User: The target is a tetratricopeptide repeat (TPR) protein from Verrucomicrobiota: MSENEYISELRARWPRGWSSDQPNFEATPETIALADEAVREFPDSPKLWCMRGDLIQLASESCPHSLDDVLACYQRATEIDPQFVEAWESMGHFHSAVLDDEHTAQRFFNEAERLSGHHVA

The starting design is an 87-residue minibinder: MITKAEILERRMRQVEEQLDKGMVGAAGAGLMFVLSSAGPTEEVIKFAEEAIKRLKELLESGDLSEEEAAEIKEQIEEAEEALAANQ

Where does it sit?

Model: Its first two helices lie against the target's helices, around Leu58, His93, Ala97 and Phe109, while residues from helix 2 onward surround Trp18 in a target loop. All structures and binding effects here are computed, not measured.

User: The first candidate is L35F+S36L+G39W. In binder helix 2, Leu35 rests on target Trp18, and Ser36 hydrogen-bonds to target Trp14 and touches Leu58. The binder's loop residue Gly39 grazes target Trp18 and Phe25. Is weaker binding expected?

Model: Yes, far weaker binding is predicted. The binder cannot be placed reliably, so there are no contacts to interpret. Three larger side chains may crowd this patch.

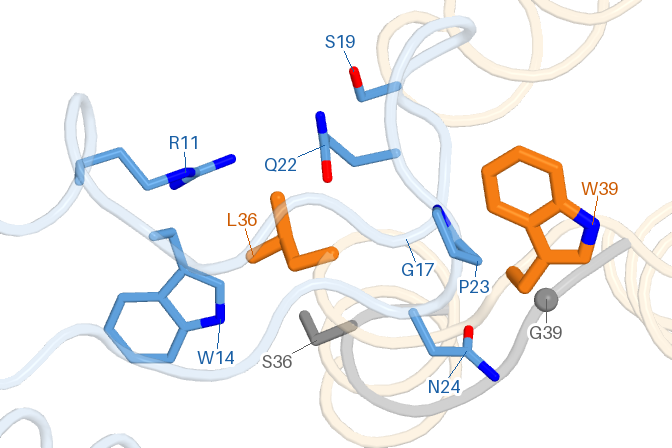
S36L and G39W near target Arg11, Trp14 and Ser19, with old side chains gray, new ones orange and target residues blue. Dashes in these pictures mark polar contacts in a single prediction; some don't hold up in repeat predictions, and the text doesn't count them.

User: Is predicted binding better or worse with just G39P, at that lightly touching glycine?

Model: Better, by prediction, and this becomes the working design. Pro39 lies against target Phe25, while binder Gly30 and Phe33 gain contacts with target His93. Proline may stiffen the loop and help seat helix 2.

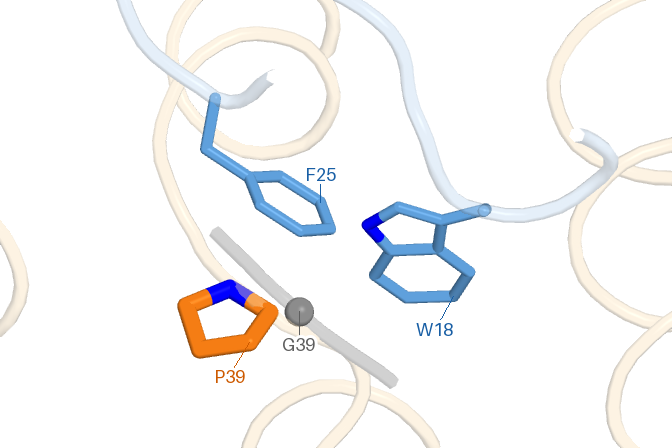
G39P beside target Trp18 and Phe25.

User: Binder Glu71, in helix 4, has no lasting target contact. Would E71R help or hurt?

Model: It is predicted to help, and is carried forward. Arg71 meets target Glu86 and forms a salt bridge with Glu89. A positive charge plausibly suits this acidic patch better than a negative one.

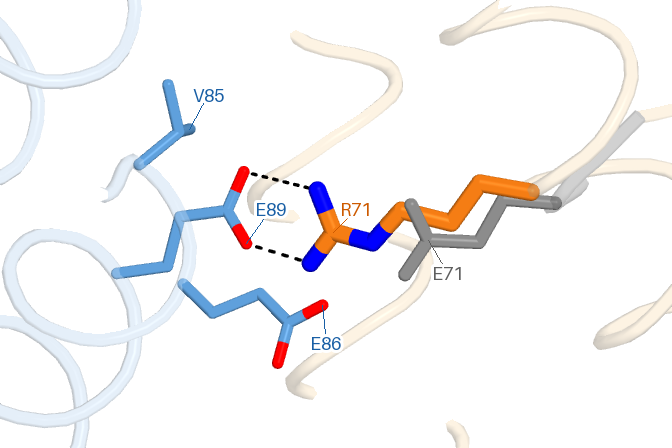
E71R beside target Val85, Glu86 and Glu89.

User: Next is F33M+S36A+P39E. Binder Phe33, in helix 2, contacts target Asp54, Gln57, Leu58, Ser90 and His93. Binder Ser36 meets target Trp14, Pro15 and Leu58, and the proline meets target Phe25. Is binding expected to weaken?

Model: No, comparable binding is predicted, and the working design stays. Met33 keeps target Asp54, Gln57 and Leu58, Ala36 keeps Leu58, and Glu39 keeps Phe25. That remaining packing may suffice without the serine's hydrogen bond.

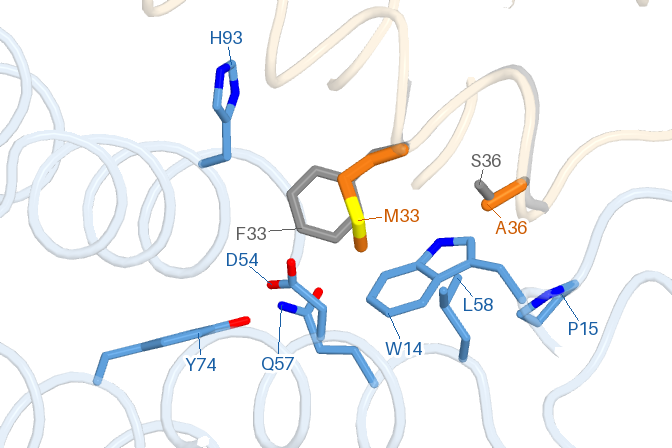
F33M and S36A among target Trp14, Asp54, Gln57 and Leu58.

User: Binder Ala29, in helix 2, brushes target Glu89 and His93. Better or worse after A29S?

Model: Neither, predicted binding is similar, so it is not kept. Ser29 sits against target Glu89, but its hydroxyl seems to add little.

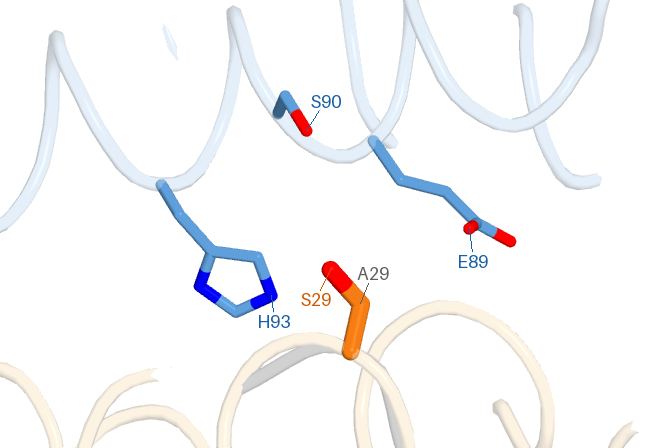
A29S near target Glu89, Ser90 and His93.

User: Would Q18L help or hurt? Binder Gln18, in helix 1, only skims target His93 and Phe109.

Model: Neither, really, in the predictions, and glutamine stays. Leu18 settles on target Phe109 while binder Met23 leaves it, perhaps trading one hydrophobic contact for another.

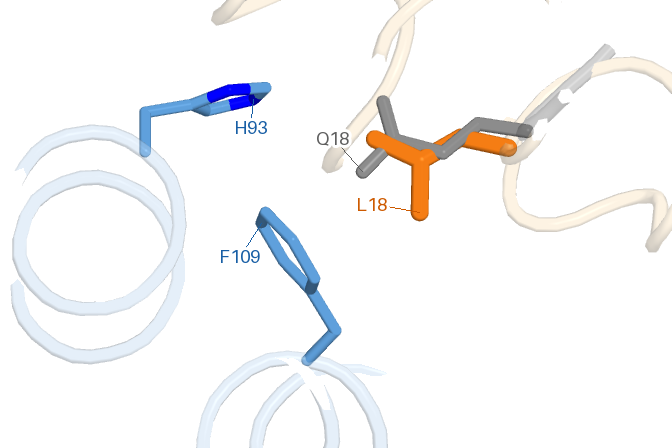
Q18L beside target His93 and Phe109.

User: R71M replaces the binder arginine that meets target Glu86 and Glu89. Is weaker binding expected?

Model: Yes, weaker binding is predicted, so arginine stays. Met71 holds no steady contact. Since both glutamate and a long neutral side chain fare worse than arginine, the positive charge probably matters.

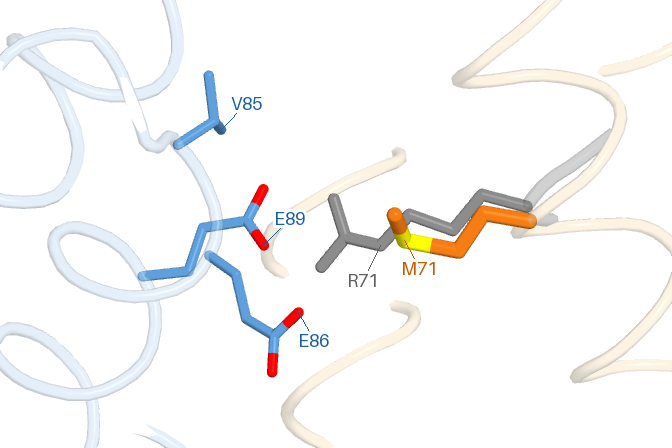
R71M near target Val85, Glu86 and Glu89.

User: Better or worse after F33Q+A38K+P40M? Binder Phe33 spans the patch from target Asp54 to His93. In the binder loop, Ala38 hydrogen-bonds through its backbone to target Trp18, and Pro40 touches target Trp18 and Phe25.

Model: Far worse, as modelled. Gln33 retains only target His93. Lys38 bonds to the backbone of target Gly17, and both new loop residues touch Trp18, but binder Val44 and Ile45 lose that ring. Packing seems to suffer at both patches, with no single mutation clearly responsible.

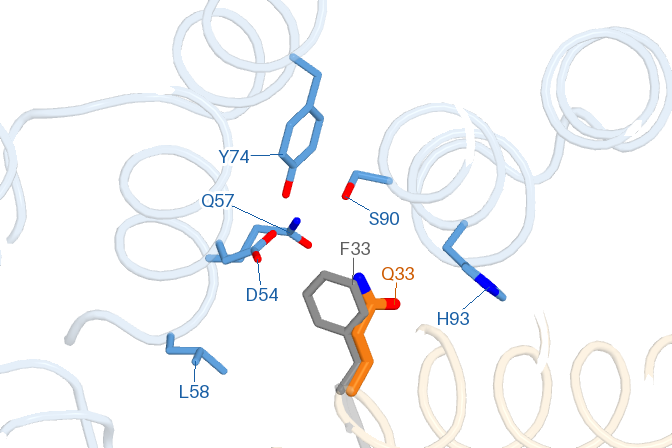
F33Q among target Asp54, Gln57, Leu58 and His93.

User: Binder Arg10, in helix 1, forms a salt bridge with target Asp100 and bonds to the backbone of Ala97. Binder Pro40 touches target Trp18 and Phe25, and the binder's loop residue Leu64 grazes target His118. Would R10M+P40G+L64I help or hurt?

Model: It is predicted to hurt greatly, and no dependable bound arrangement emerges. Removing a charge pair and loosening the loop could both contribute.

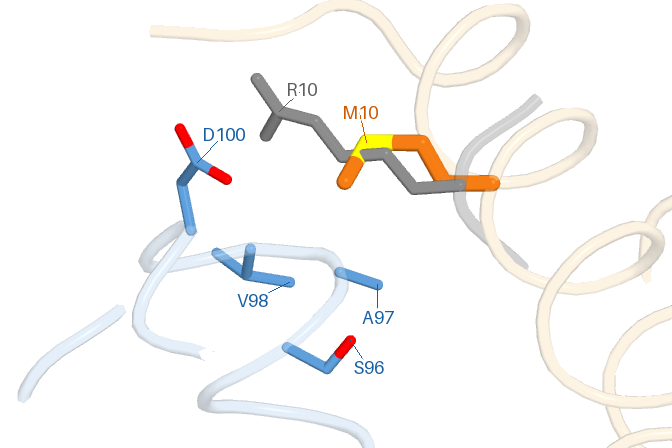
R10M near target Ser96, Ala97 and Asp100.

User: Binder Lys21, in helix 1, just reaches target Gln106. Is K21Q predicted to weaken binding?

Model: No, comparable binding is expected, and it is not adopted. Gln21 has no stable target partner, and the lysine probably has little to lose.

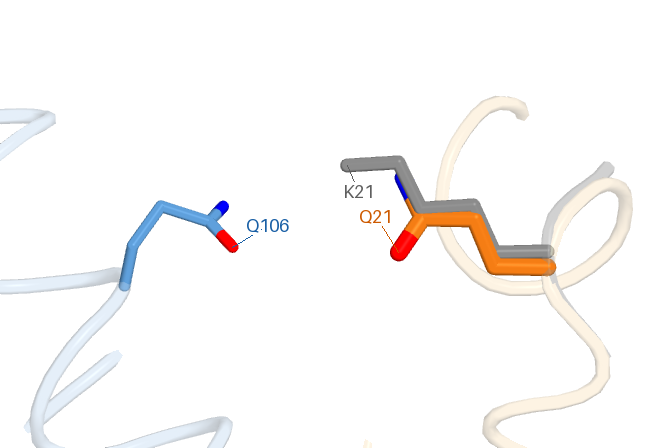
K21Q near target Gln106.

User: R10S+A38V+L64I changes the arginine holding target Ala97 and Asp100, the alanine bonded to target Trp18, and the leucine near target His118. Better or worse?

Model: Far worse, by prediction. All three new residues merely brush the target, and binder Phe33 loses target Asp54 and His93. The missing salt bridge and hydrogen bonds are plausible causes, though their effects cannot be separated.

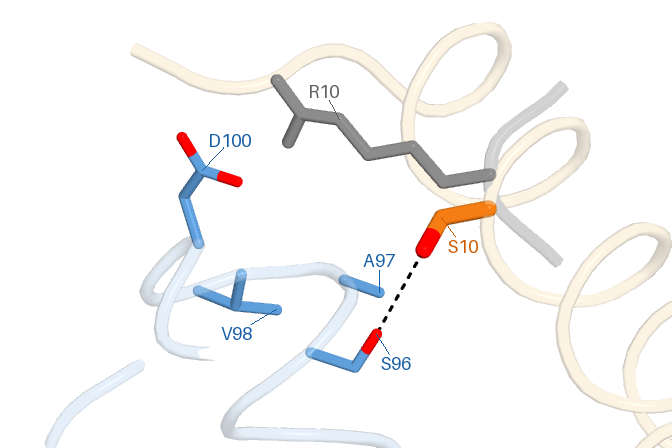
R10S near target Ser96, Ala97 and Asp100.

User: Would I2P+S36A+D63E help or hurt? In the binder's loops, Ile2 skims target Ala97 and Val98, and Asp63 has no steady contact. Binder Ser36 bonds to target Trp14 and touches Pro15 and Leu58.

Model: It is predicted to help, and all three join the working design. Pro2 rests on target Val98, Ala36 keeps target Leu58, and Glu63 stays unengaged. The added nonpolar contact may explain the gain, but no candidate isolates it. The serine's hydrogen bond again looks dispensable.

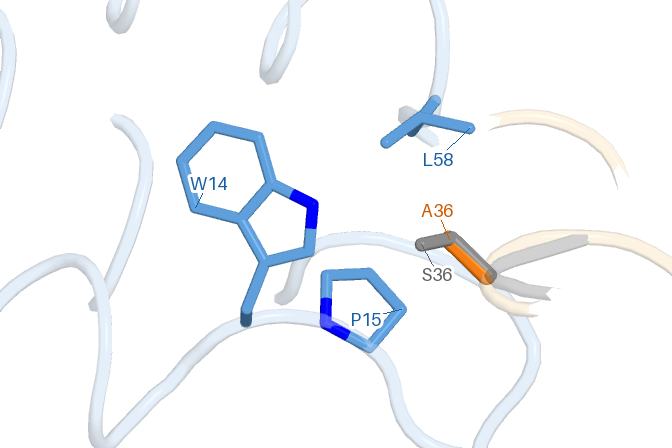
S36A beside target Trp14, Pro15 and Leu58.

User: F33V removes the binder ring lying across target Asp54, Gln57, Leu58, Ser90 and His93. Is weaker binding expected?

Model: Yes, weaker binding is predicted. Val33 makes no lasting contact. Valine is probably too short for a patch that phenylalanine spans and methionine partly covers.

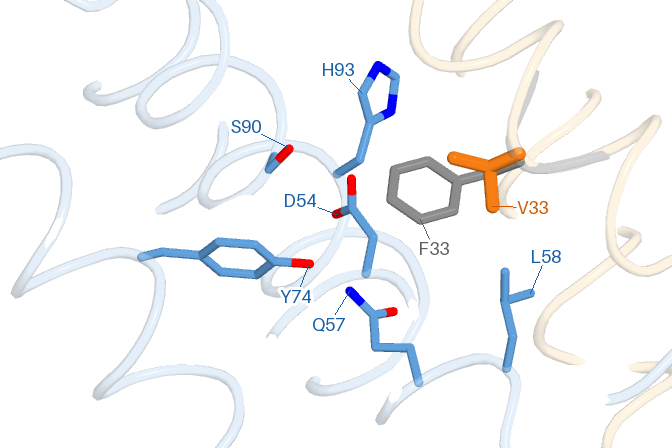
F33V among target Asp54, Gln57, Leu58 and His93.

User: Binder Glu68, in helix 4, touches and hydrogen-bonds to target His118. Better or worse after E68Y?

Model: Neither, binding is expected to be similar, and glutamate stays. Tyr68 bonds to target Glu89 and leans on Ser116, apparently an even exchange of partners.

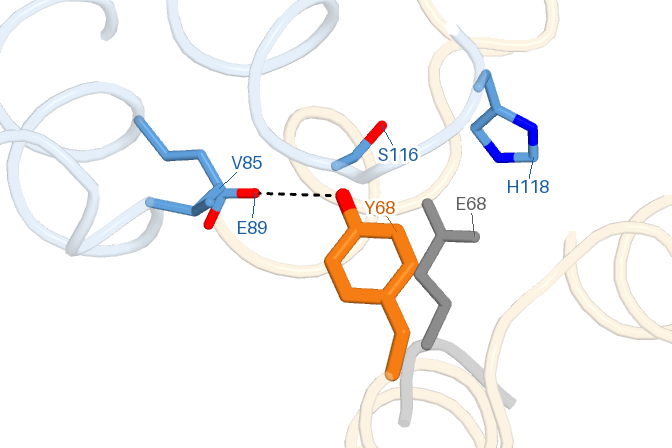
E68Y near target Glu89, Ser116 and His118.

User: In binder helix 2, Leu35 touches target Trp18, Ala36 touches target Leu58, and Ser37 grazes target Phe25 and Leu58. Would L35A+A36R+S37Y help or hurt?

Model: Hurt, and greatly, according to the predictions. Ala35 still meets target Trp18 and Tyr37 reaches target Leu58, but Arg36 lies against target Trp14, close to the target's positive Arg11. Binder Phe33 also loses target Ser90 and His93. Repulsion and added bulk may unseat the helix.

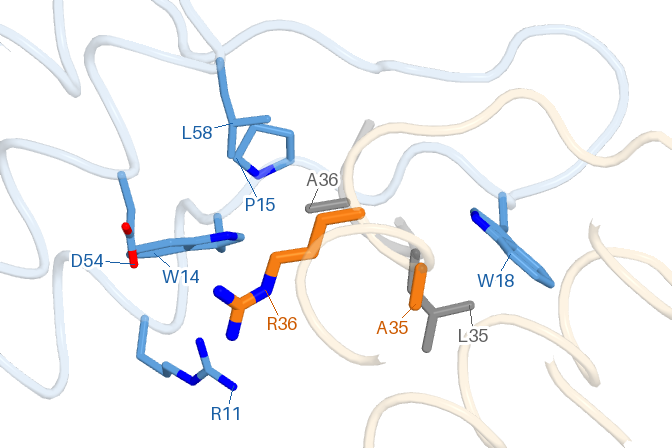
A36R and L35A among target Arg11, Trp14, Trp18 and Leu58.

User: A29F+L35F+A36G changes the alanine brushing target Glu89 and His93, the leucine on target Trp18, and the alanine on target Leu58. Is binding predicted to weaken?

Model: Yes, far weaker binding is expected. Phe29 meets target Glu89 and Ser90, while binder Phe33 loses that serine. Phe35 keeps target Trp18, and Gly36 makes only glancing contacts. Phe29 may compete for space, and glycine may destabilize the helix.

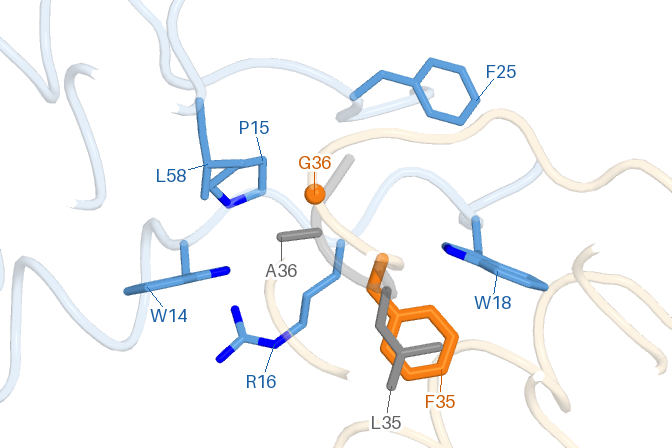
A36G and L35F near target Pro15, Trp18, Phe25 and Leu58.

User: Binder Ala82, in helix 4, sits against target Trp18. Better or worse after A82F?

Model: Neither, modelled binding is similar, so alanine stays. Phe82 and binder Ala85 touch target Trp18, but binder Leu35, Ala38 and Val44 lose their contacts with it. The larger ring seems only to redistribute the packing.

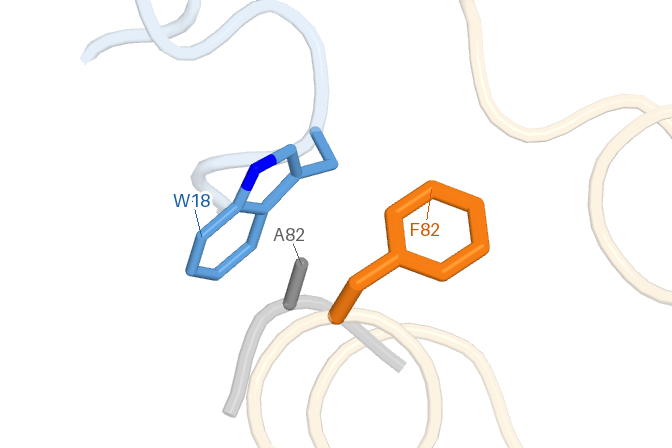
A82F beside target Trp18.

User: Binder Arg11, in helix 1, bonds to target Gln57 and touches Ala97. Binder Gln18 skims target His93 and Phe109, and binder Leu83, in helix 4, rests on target Trp18. Would R11F+Q18R+L83V help or hurt?

Model: It is predicted to hurt greatly. Phe11 meets target His93 and Ala97 but cannot make the hydrogen bond, and Val83 hardly reaches target Trp18. Arg18 bonds to target Gln106 and touches Phe109, which apparently fails to offset the losses.

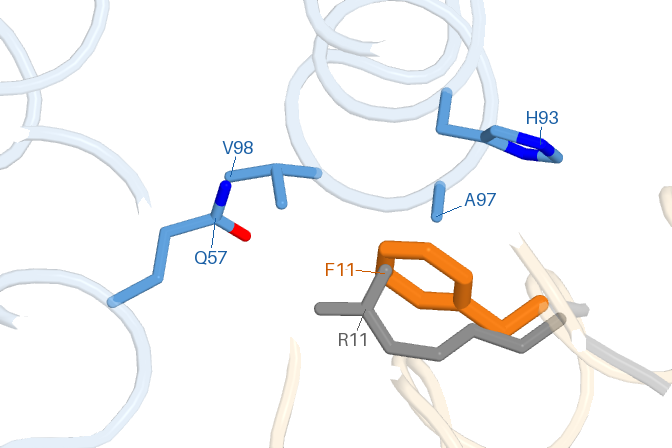
R11F among target Gln57, His93 and Ala97.

User: E68V replaces the binder glutamate bonded to target His118. Is weaker binding expected?

Model: No, comparable binding is predicted, and the working design is unchanged. Val68 rests on target Ser116. As with tyrosine, this suggests the original hydrogen bond is replaceable.

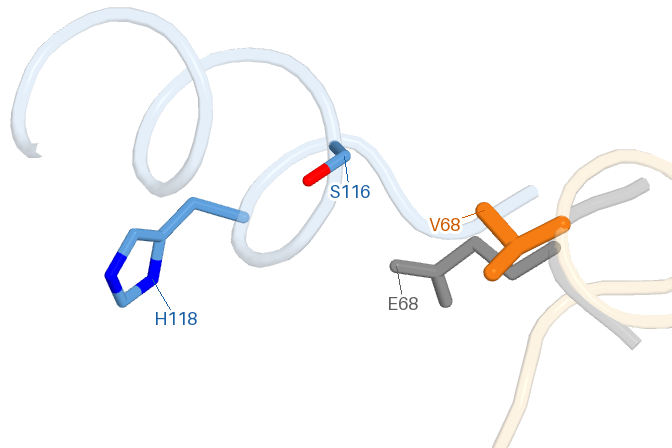
E68V near target Ser116 and His118.

User: Which design is best overall?

Model: The one carrying I2P+S36A+G39P+D63E+E71R. It is predicted to bind far better than the start, with a confidently modelled interface.

Its sequence is: MPTKAEILERRMRQVEEQLDKGMVGAAGAGLMFVLASAPPTEEVIKFAEEAIKRLKELLESGELSEEEAARIKEQIEEAEEALAANQ

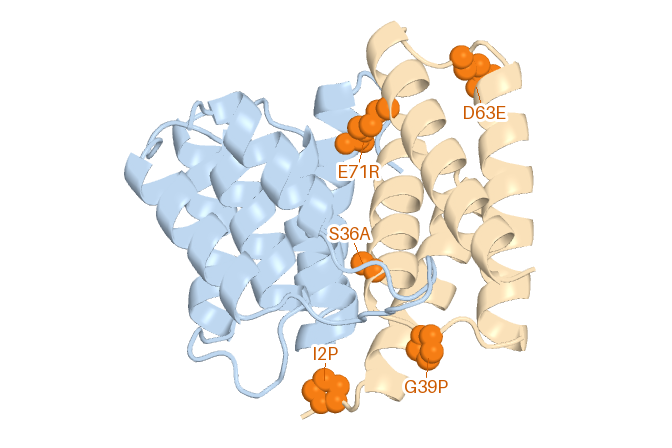
The final complex, with the target pale blue, the binder pale orange and side chains that differ from the start as orange spheres.

User: What does this target want from a binder?

Model: The predictions favor a large hydrophobic side chain at binder position 33, reaching target Leu58 and His93, and a nonpolar enclosure for target Trp18, built from binder Leu35, Pro40, Val44, Ile45, Ala82 and Leu83. They favor proline at binder position 39, against target Phe25, and arginine at 71, opposite target Glu89.

On the less direct evidence of combined mutations, they favor keeping binder Arg10 and Arg11 for target Asp100 and Gln57, binder Ala38 with its backbone bond to target Trp18, and a small alanine or serine at binder position 36. Binder Pro2 may add useful packing.

Binder positions 18, 21, 29, 68 and 82 tolerate the single mutations tried, without predicted gain. The predictions disfavor a short side chain at 33 and loss of the positive charge at 71, along with combinations that remove the helix 1 arginines or put bulk or glycine at 36.